# Minibinder variants against the glycosyltransferase WbnJ

The target was the O-antigen biosynthesis glycosyltransferase WbnJ from Escherichia coli.

Target sequence: MSLRILDMISVIMAVHRYDKYVDISIDSILNQTYSDFELIIIANGGDCFEIAKQLKHYTELDNRVKIYTLEIGQLSFALNYAVTKCKYSIIARMDSDDVSLPLRLEKQYMYMLQNDLEMVGTGIRLINENGEFIKELKYPNHNKINKILPFKNCFAHPTLMFKKDVILKQRGYCGGFNSEDYDLWLRILNECPNIRWDNLSECLLNYRIHNKSTQKSALAYYECASYSLREFLKKRTITNFLSCLYHFCKALIK

Starting binder sequence: MSFPRLYRKFKRNGRNPEFEREYEELKRKTRESLRRKFRDSPDYKRAEEDYDEFLRKFDEDLK

A model of the two together, with the target as the first chain:
Amino acid sequence: MSLRILDMISVIMAVHRYDKYVDISIDSILNQTYSDFELIIIANGGDCFEIAKQLKHYTELDNRVKIYTLEIGQLSFALNYAVTKCKYSIIARMDSDDVSLPLRLEKQYMYMLQNDLEMVGTGIRLINENGEFIKELKYPNHNKINKILPFKNCFAHPTLMFKKDVILKQRGYCGGFNSEDYDLWLRILNECPNIRWDNLSECLLNYRIHNKSTQKSALAYYECASYSLREFLKKRTITNFLSCLYHFCKALIK
Amino acid sequence: MSFPRLYRKFKRNGRNPEFEREYEELKRKTRESLRRKFRDSPDYKRAEEDYDEFLRKFDEDLK
């Protein structure tokens, strides 16, 4: 068995619009110090064929880049489709408007190896539309994730690196409206309570904030409440009851 | 060669003269690559500091 294939990473990125950030984001992956990867790009939505055409030159410049199209313009469908195209057992997420730091893949994969993890996230550096630093956000370590997750998301989705089998075992993302990642984490926690997951304390991705503010709708809060109710009905624990109560109360106030 | 592959060799065989040669070469190559690819980056100093901290942690995991 080739050890190189064992250590290969499938990086997945959905692109629903070709804008000035996309080339920066792709370049941040192509320039990683850890080079043993493929980059799977899903051009998705109404403009998917034009986006793929605009990005096609990357496949000619770098044989690690693969581009696919999906007419469905929703992140969950694009990510599930990307997972089906992944050649390798380790998947890394990347959003098309963020910037991965040069050592991100190397540090995350080393941490995953050293700690025998199935999933690892990082902190993030918030940047503005001009790429200027705003602040850092960090996420709970392995000791706290299982306690906090029933009440609050514990991962920055664009920073994640995970074993493909973890996602496949959960039948992928369920598509929701706003919280498809939190839904998936809740399902993992309930069905795989011995999951080995963690966050690096380091911030290895610049997360771009756009000037458009979007107030969360009541739908988003009730969506999270519905997830917590489902998990309580599947596993009648005190924690899952409190999670359900918490999310429904939060949704009623909003 | 990569740090993950070198770590796997360490776990399998421990540290030996071949491991030490590969480790030193990997450190040199990675630092050269970082300097060449990112010296024009606004985050260049941060990337060098991050690499130094990464190496410190990697050395600790080999003990």

All structures and effects on binding were computed, and none was tested experimentally.

## R5N

In the model, R5N left binding about as strong as in the starting design, which remained the baseline. Arg5, in binder helix 1, had formed a salt bridge with target Asp36 while lying against the like-charged target Arg4. Asn5 touched target Asp7 instead. Removing an attraction and a repulsion together may have had little net effect.

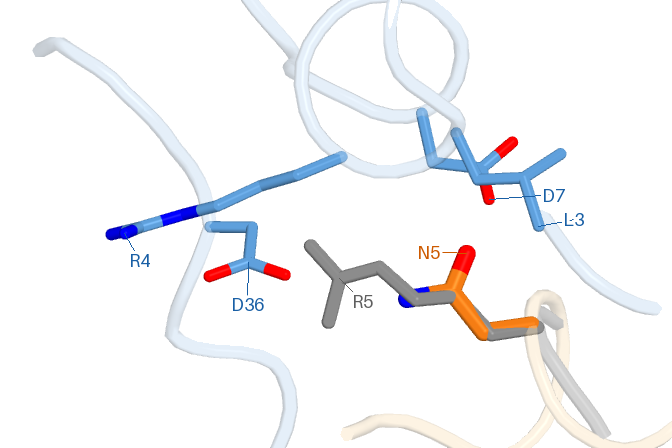
R5N near target Leu3, Arg4, Asp7 and Asp36, with the old side chain in gray, the new one in orange and target residues in blue. Throughout, dashed lines are the polar contacts of just the one model drawn; some don't hold up in repeat predictions, and the text doesn't count them.

## R5Q, R46E and D50W

For predicted binding, the combination of R5Q, R46E and D50W was very harmful, and it was dropped. Besides altering Arg5, it replaced two residues of binder helix 3: Arg46, near target Arg125 and Glu136, and Asp50, near target Glu202. The candidate could not be placed reliably on the target, so its contacts were unknown and no single mutation could be blamed.

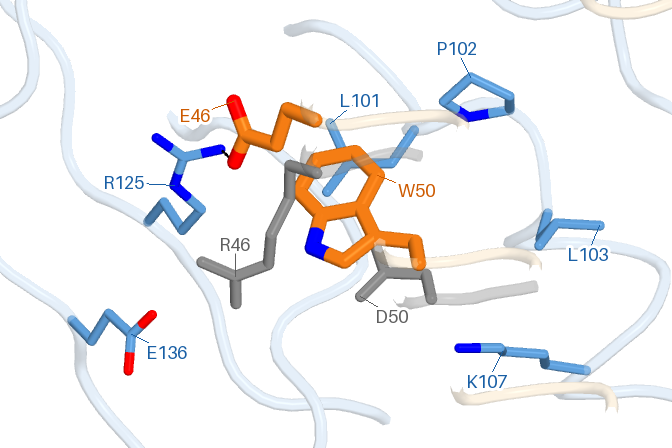
D50W and R46E with target Leu101, Pro102, Leu103, Lys107, Arg125 and Glu136.

## D61L

The computed consequence of D61L for complex formation was a loss, and the baseline stood. Asp61, near the end of binder helix 3, had hydrogen-bonded to target Gln114. A leucine side chain cannot make that bond, but the candidate's placement was too uncertain to establish the cause.

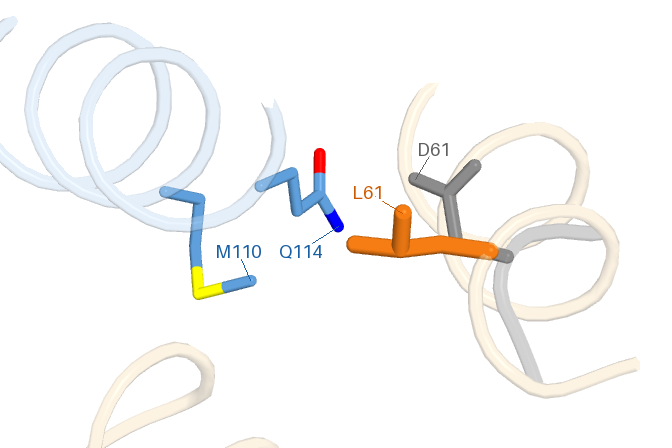
D61L laid onto the earlier design's pose, with target Met110 and Gln114.

## R5D

R5D counted as neutral for predicted binding and was not kept. The binder's salt bridge to target Asp36 became a like-charge pairing, while binder Leu34 gained contact with target Thr33. Relief of the repulsion from target Arg4 may have offset the cost.

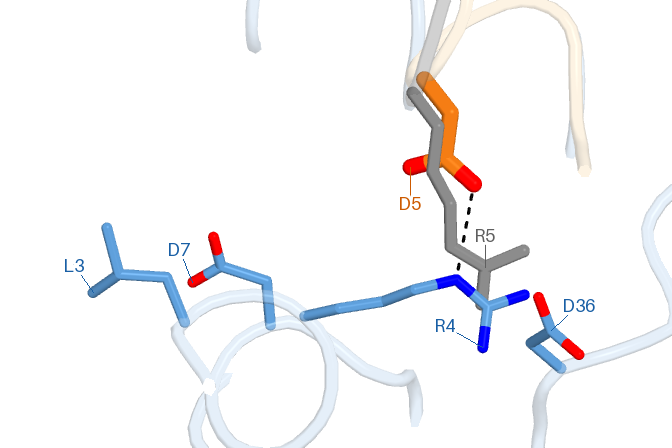
R5D with target Leu3, Arg4, Asp7 and Asp36.

## F38Y, R46E and D61A

According to the model, F38Y, R46E and D61A together greatly strengthened the interface, and this candidate became the baseline. In binder helix 2, Tyr38 preserved the phenylalanine's packing against target Asn31 and Pro102 and added a hydrogen bond to the Asn31 backbone. Binder Glu46 gave up the arginine's salt bridge to target Glu136 but formed one with target Arg125, replacing a like-charge encounter. Binder Ala61 lost the hydrogen bond to target Gln114 and only grazed it. This comparison alone could not apportion the gain.

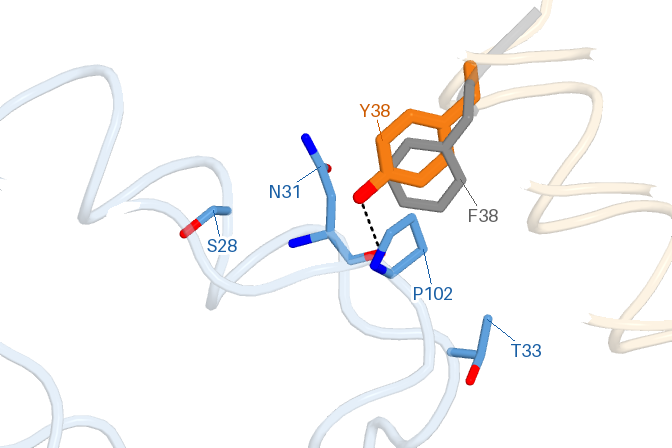
F38Y with target Ser28, Asn31, Thr33 and Pro102.

## S2Y, L34Y and E46N

For modeled binding, the set S2Y, L34Y and E46N was severely detrimental and was discarded. In the binder's opening loop, Ser2 had touched target Tyr34, whereas Tyr2 spread from target Thr33 to Asp36 and hydrogen-bonded to Ser35. The new tyrosine at binder position 34, in helix 2, reached target Leu103 as well as Pro102. Binder Asn46 lost the salt bridge to target Arg125.

Some contacts appeared elsewhere, but binder Arg8, Thr30 and Tyr38 lost their packing against target Leu113, Thr33 and Asn31, respectively. The added rings may have shifted how the binder sat, although neither was tested alone.

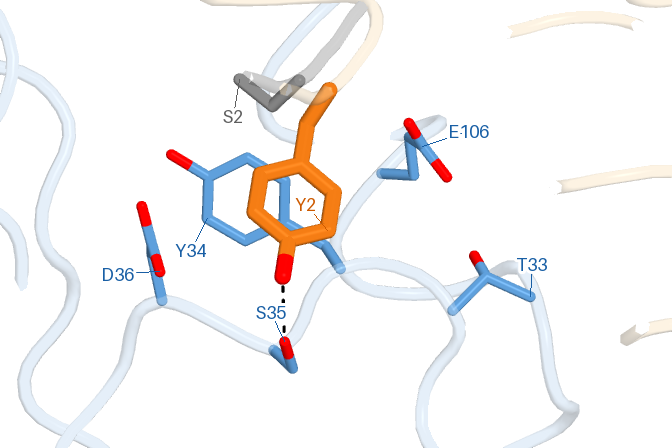
S2Y with target Thr33, Tyr34, Ser35, Asp36 and Glu106.

## R39G

R39G brought a predicted gain in complex formation and was carried forward. Neither arginine nor glycine made a persistent target contact from this loop between binder helices 2 and 3, so the contacts did not explain the result. Glycine allows unusual backbone angles and may have eased the turn.

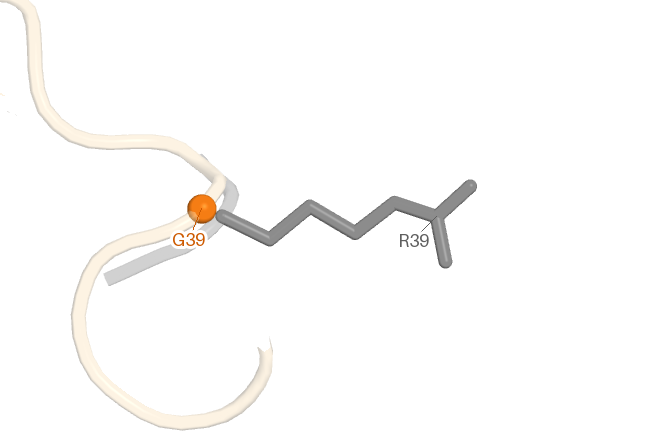
R39G, with no target residue close enough to be drawn.

## Y38F

The reversion Y38F lost to the baseline in predicted binding, so the binder kept Tyr38. Phenylalanine still lay against target Asn31 and Pro102 but lacked the hydroxyl that had bonded to the Asn31 backbone. This isolated a contribution from F38Y to the earlier triple mutation, probably through that hydroxyl.

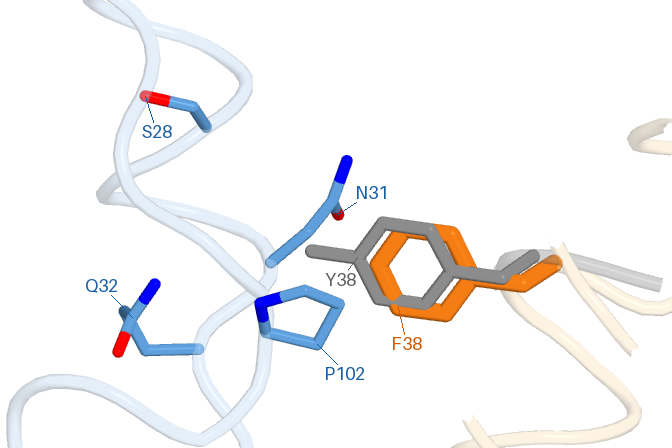
Y38F with target Ser28, Asn31, Gln32 and Pro102.

## R5E, F19L and A47I

The model indicated that R5E, F19L and A47I together left the interface about as strong as before, and the baseline was retained. Binder Glu5 lost the salt bridge to target Asp36 and only brushed target Arg4 and Asp7. Position 19, in binder helix 2, had no lasting target contact with either side chain. In helix 3, Ile47 rested against target Pro102, which alanine had scarcely reached. Binder Phe3 also lost a backbone hydrogen bond to target Glu106. The mutations could have been individually neutral or could have offset one another.

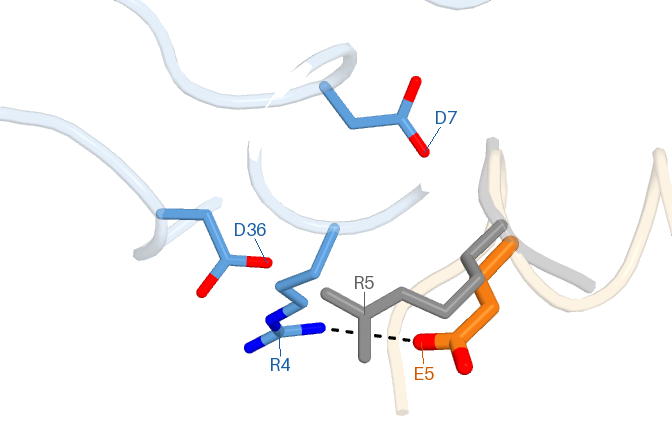
R5E with target Arg4, Asp7 and Asp36.

## K37S

For computed binding, K37S was harmful, and it was rejected. Lys37, in binder helix 2, had lain against target Asn31, whereas the shorter serine touched target Pro102. The neighboring binder Tyr38 lost both its packing and its hydrogen bond with Asn31, suggesting that the long lysine helped to position this end of the helix.

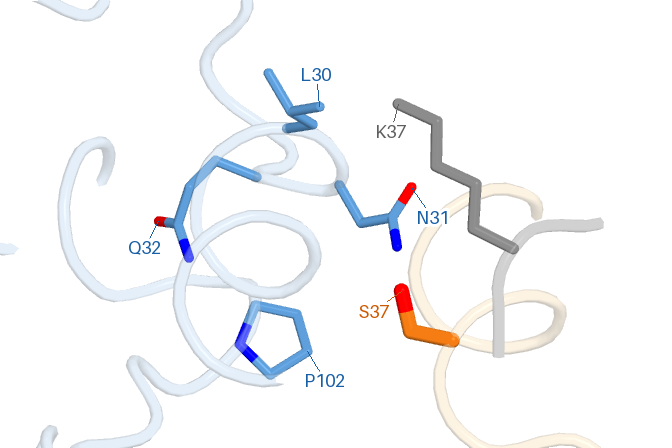
K37S with target Leu30, Asn31, Gln32 and Pro102.

## P4L

The expected effect of P4L on complex formation was a loss, and proline stayed. Near the start of binder helix 1, Pro4 had nestled against target Tyr34, Tyr109 and Met110. Leucine kept Tyr109 and Met110 but exchanged Tyr34 for target Asp7 and Leu113. Hydrogen bonds from binder Phe3 to target Glu106 and from binder Arg8 to target Tyr109 disappeared. The compact proline probably seated the helix better for these bonds.

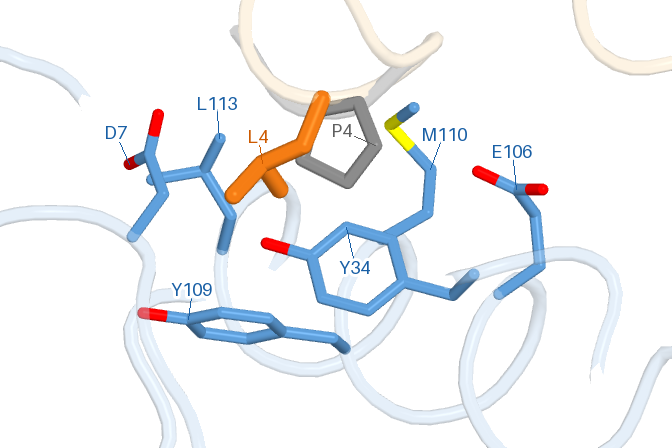
P4L with target Asp7, Tyr34, Glu106, Tyr109, Met110 and Leu113.

## A47I

A47I alone came out ahead in predicted binding and entered the baseline. Binder Ala47 had made only glancing contact with target Pro102 and Leu103, while the larger isoleucine packed against the Pro102 ring. This nonpolar contact plausibly supplied the gain, although other contacts also shifted. The result suggested that R5E, F19L or both had masked the benefit earlier.

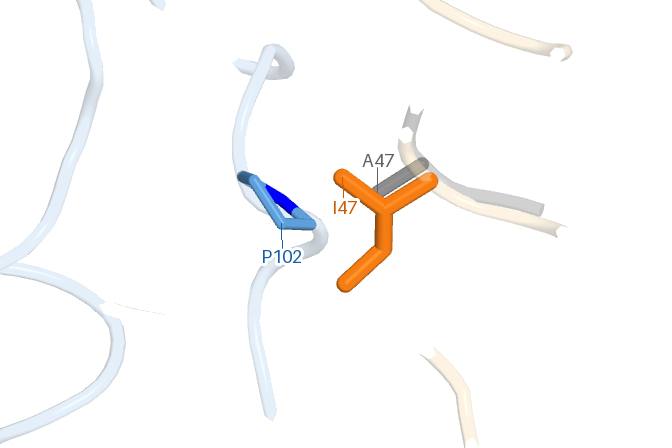
A47I with target Pro102.

## D50H

In the model, D50H greatly weakened the interface, and it was not adopted. In this baseline, binder Asp50 formed a salt bridge with target Lys107 despite the nearby negative charge of target Glu202. Histidine only skimmed those residues and target Leu103. Being mostly uncharged, it presumably sacrificed an attraction that mattered more than the repulsion it relieved.

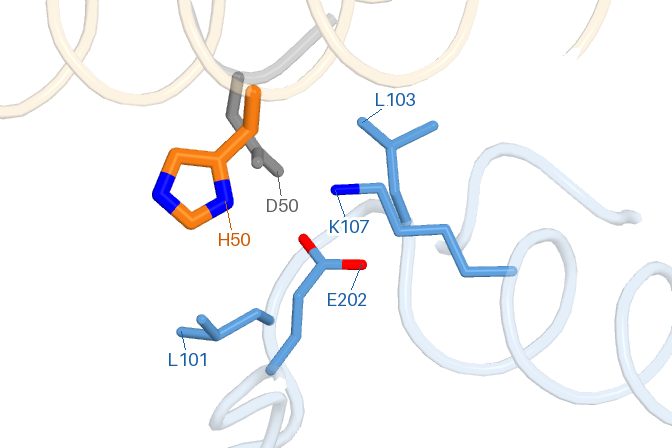
D50H with target Leu101, Leu103, Lys107 and Glu202.

## F3W

For predicted binding, F3W was unfavorable, and the baseline stood. In binder helix 1, tryptophan reproduced the phenylalanine's packing and backbone hydrogen bond with target Glu106, but the adjacent Pro4 lost contact with that glutamate. The larger ring may have fitted less well, though the contacts offered little explanation.

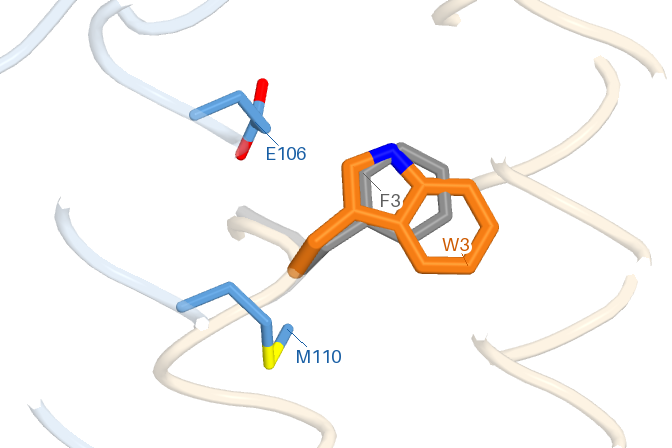
F3W with target Glu106 and Met110.

## F3R

F3R caused a large computed loss in complex formation and was discarded. Although arginine could in principle pair with target Glu106, against which binder Phe3 had rested, no dependable arrangement of the complex emerged. Together with F3W, this suggested that the position suited a nonpolar ring of moderate size.

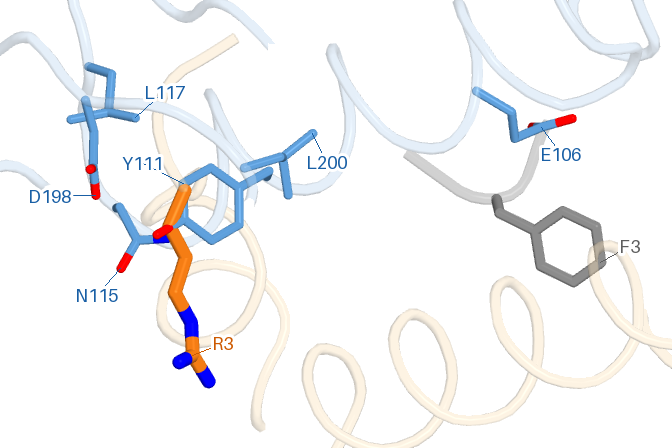
F3R laid onto the earlier design's pose, with target Glu106, Tyr111, Asn115, Leu117, Asp198 and Leu200.

## E46A

E46A was roughly neutral for modeled binding, and the binder retained Glu46. Alanine gave up the salt bridge to target Arg125 and made no stable contact in its place. The bridge therefore appeared dispensable, and any benefit of R46E may have come from removing the arginine beside Arg125.

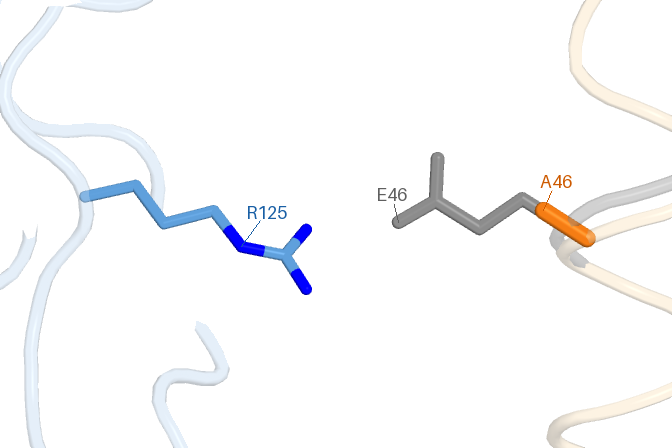
E46A with target Arg125.

## P4M, Y51I and F54W

The model showed P4M, Y51I and F54W jointly weakening the interface, and none was carried forward. Binder Met4 kept target Tyr109 and Met110 and reached Leu113 but left Tyr34 and Glu106. In binder helix 3, Ile51 touched target Leu103 as tyrosine had, and Trp54 added target Leu103 and Met110 to the phenylalanine's contacts with Glu106 and Lys107. As with P4L, binder Arg8 lost its hydrogen bond to target Tyr109. Replacing proline was thus a plausible cause, though this candidate did not isolate it.

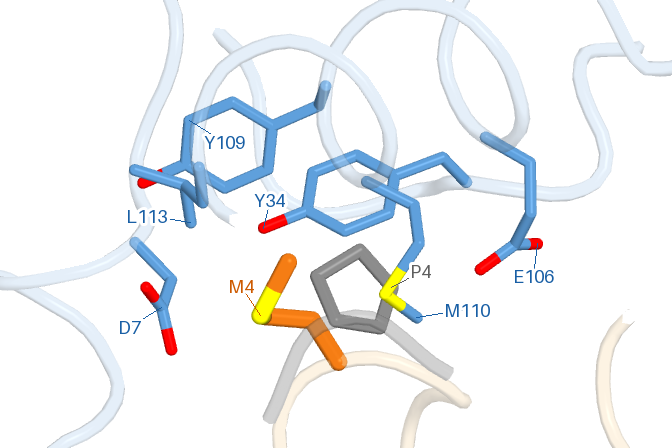
P4M with target Asp7, Tyr34, Glu106, Tyr109, Met110 and Leu113.

## Final design: F38Y, R39G, R46E, A47I and D61A

The best design was the baseline established by A47I. Its predicted binding was far better than that of the starting design, and its interface was modeled with confidence.

Final binder sequence: MSFPRLYRKFKRNGRNPEFEREYEELKRKTRESLRRKYGDSPDYKEIEEDYDEFLRKFDEALK

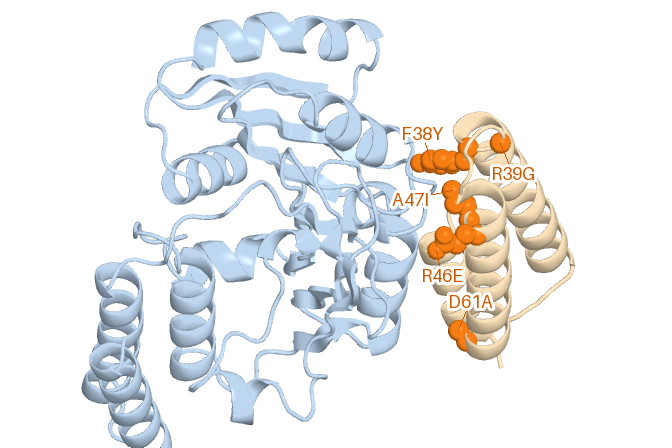
The whole final complex, with the target in pale blue, the binder in pale orange and side chains that differ from the start as orange spheres.

## What the predictions favored

In binder helix 1, the predictions favored phenylalanine at position 3 against target Glu106, and a compact proline at position 4 among target Tyr34, Glu106, Tyr109 and Met110. Binder Arg8 bonded to target Asp7 and Tyr109, and binder Tyr7 covered target Met110 and Gln114, although neither was varied.

In helix 2, they favored the long Lys37 and the hydroxyl-bearing Tyr38 beside target Asn31, followed by glycine in the loop. Tyr38 outperformed phenylalanine, though its hydrogen bond was not evident in the final model.

In helix 3, they favored a branched nonpolar residue at position 47 against target Pro102, and aspartate at position 50 facing target Lys107. The binder's aromatic Tyr51, Phe54 and Phe58 covered target Leu103, Glu106, Lys107 and Met110. Glutamate and alanine served about equally at binder position 46, much as arginine, asparagine and aspartate did at position 5.

The changes to avoid in the binder were tryptophan or arginine at position 3, longer side chains at 4, serine at 37, histidine at 50, leucine at 61 and, more tentatively, a positive charge facing target Arg125. Extra bulk was not reliably favored, even when it reached more of the target.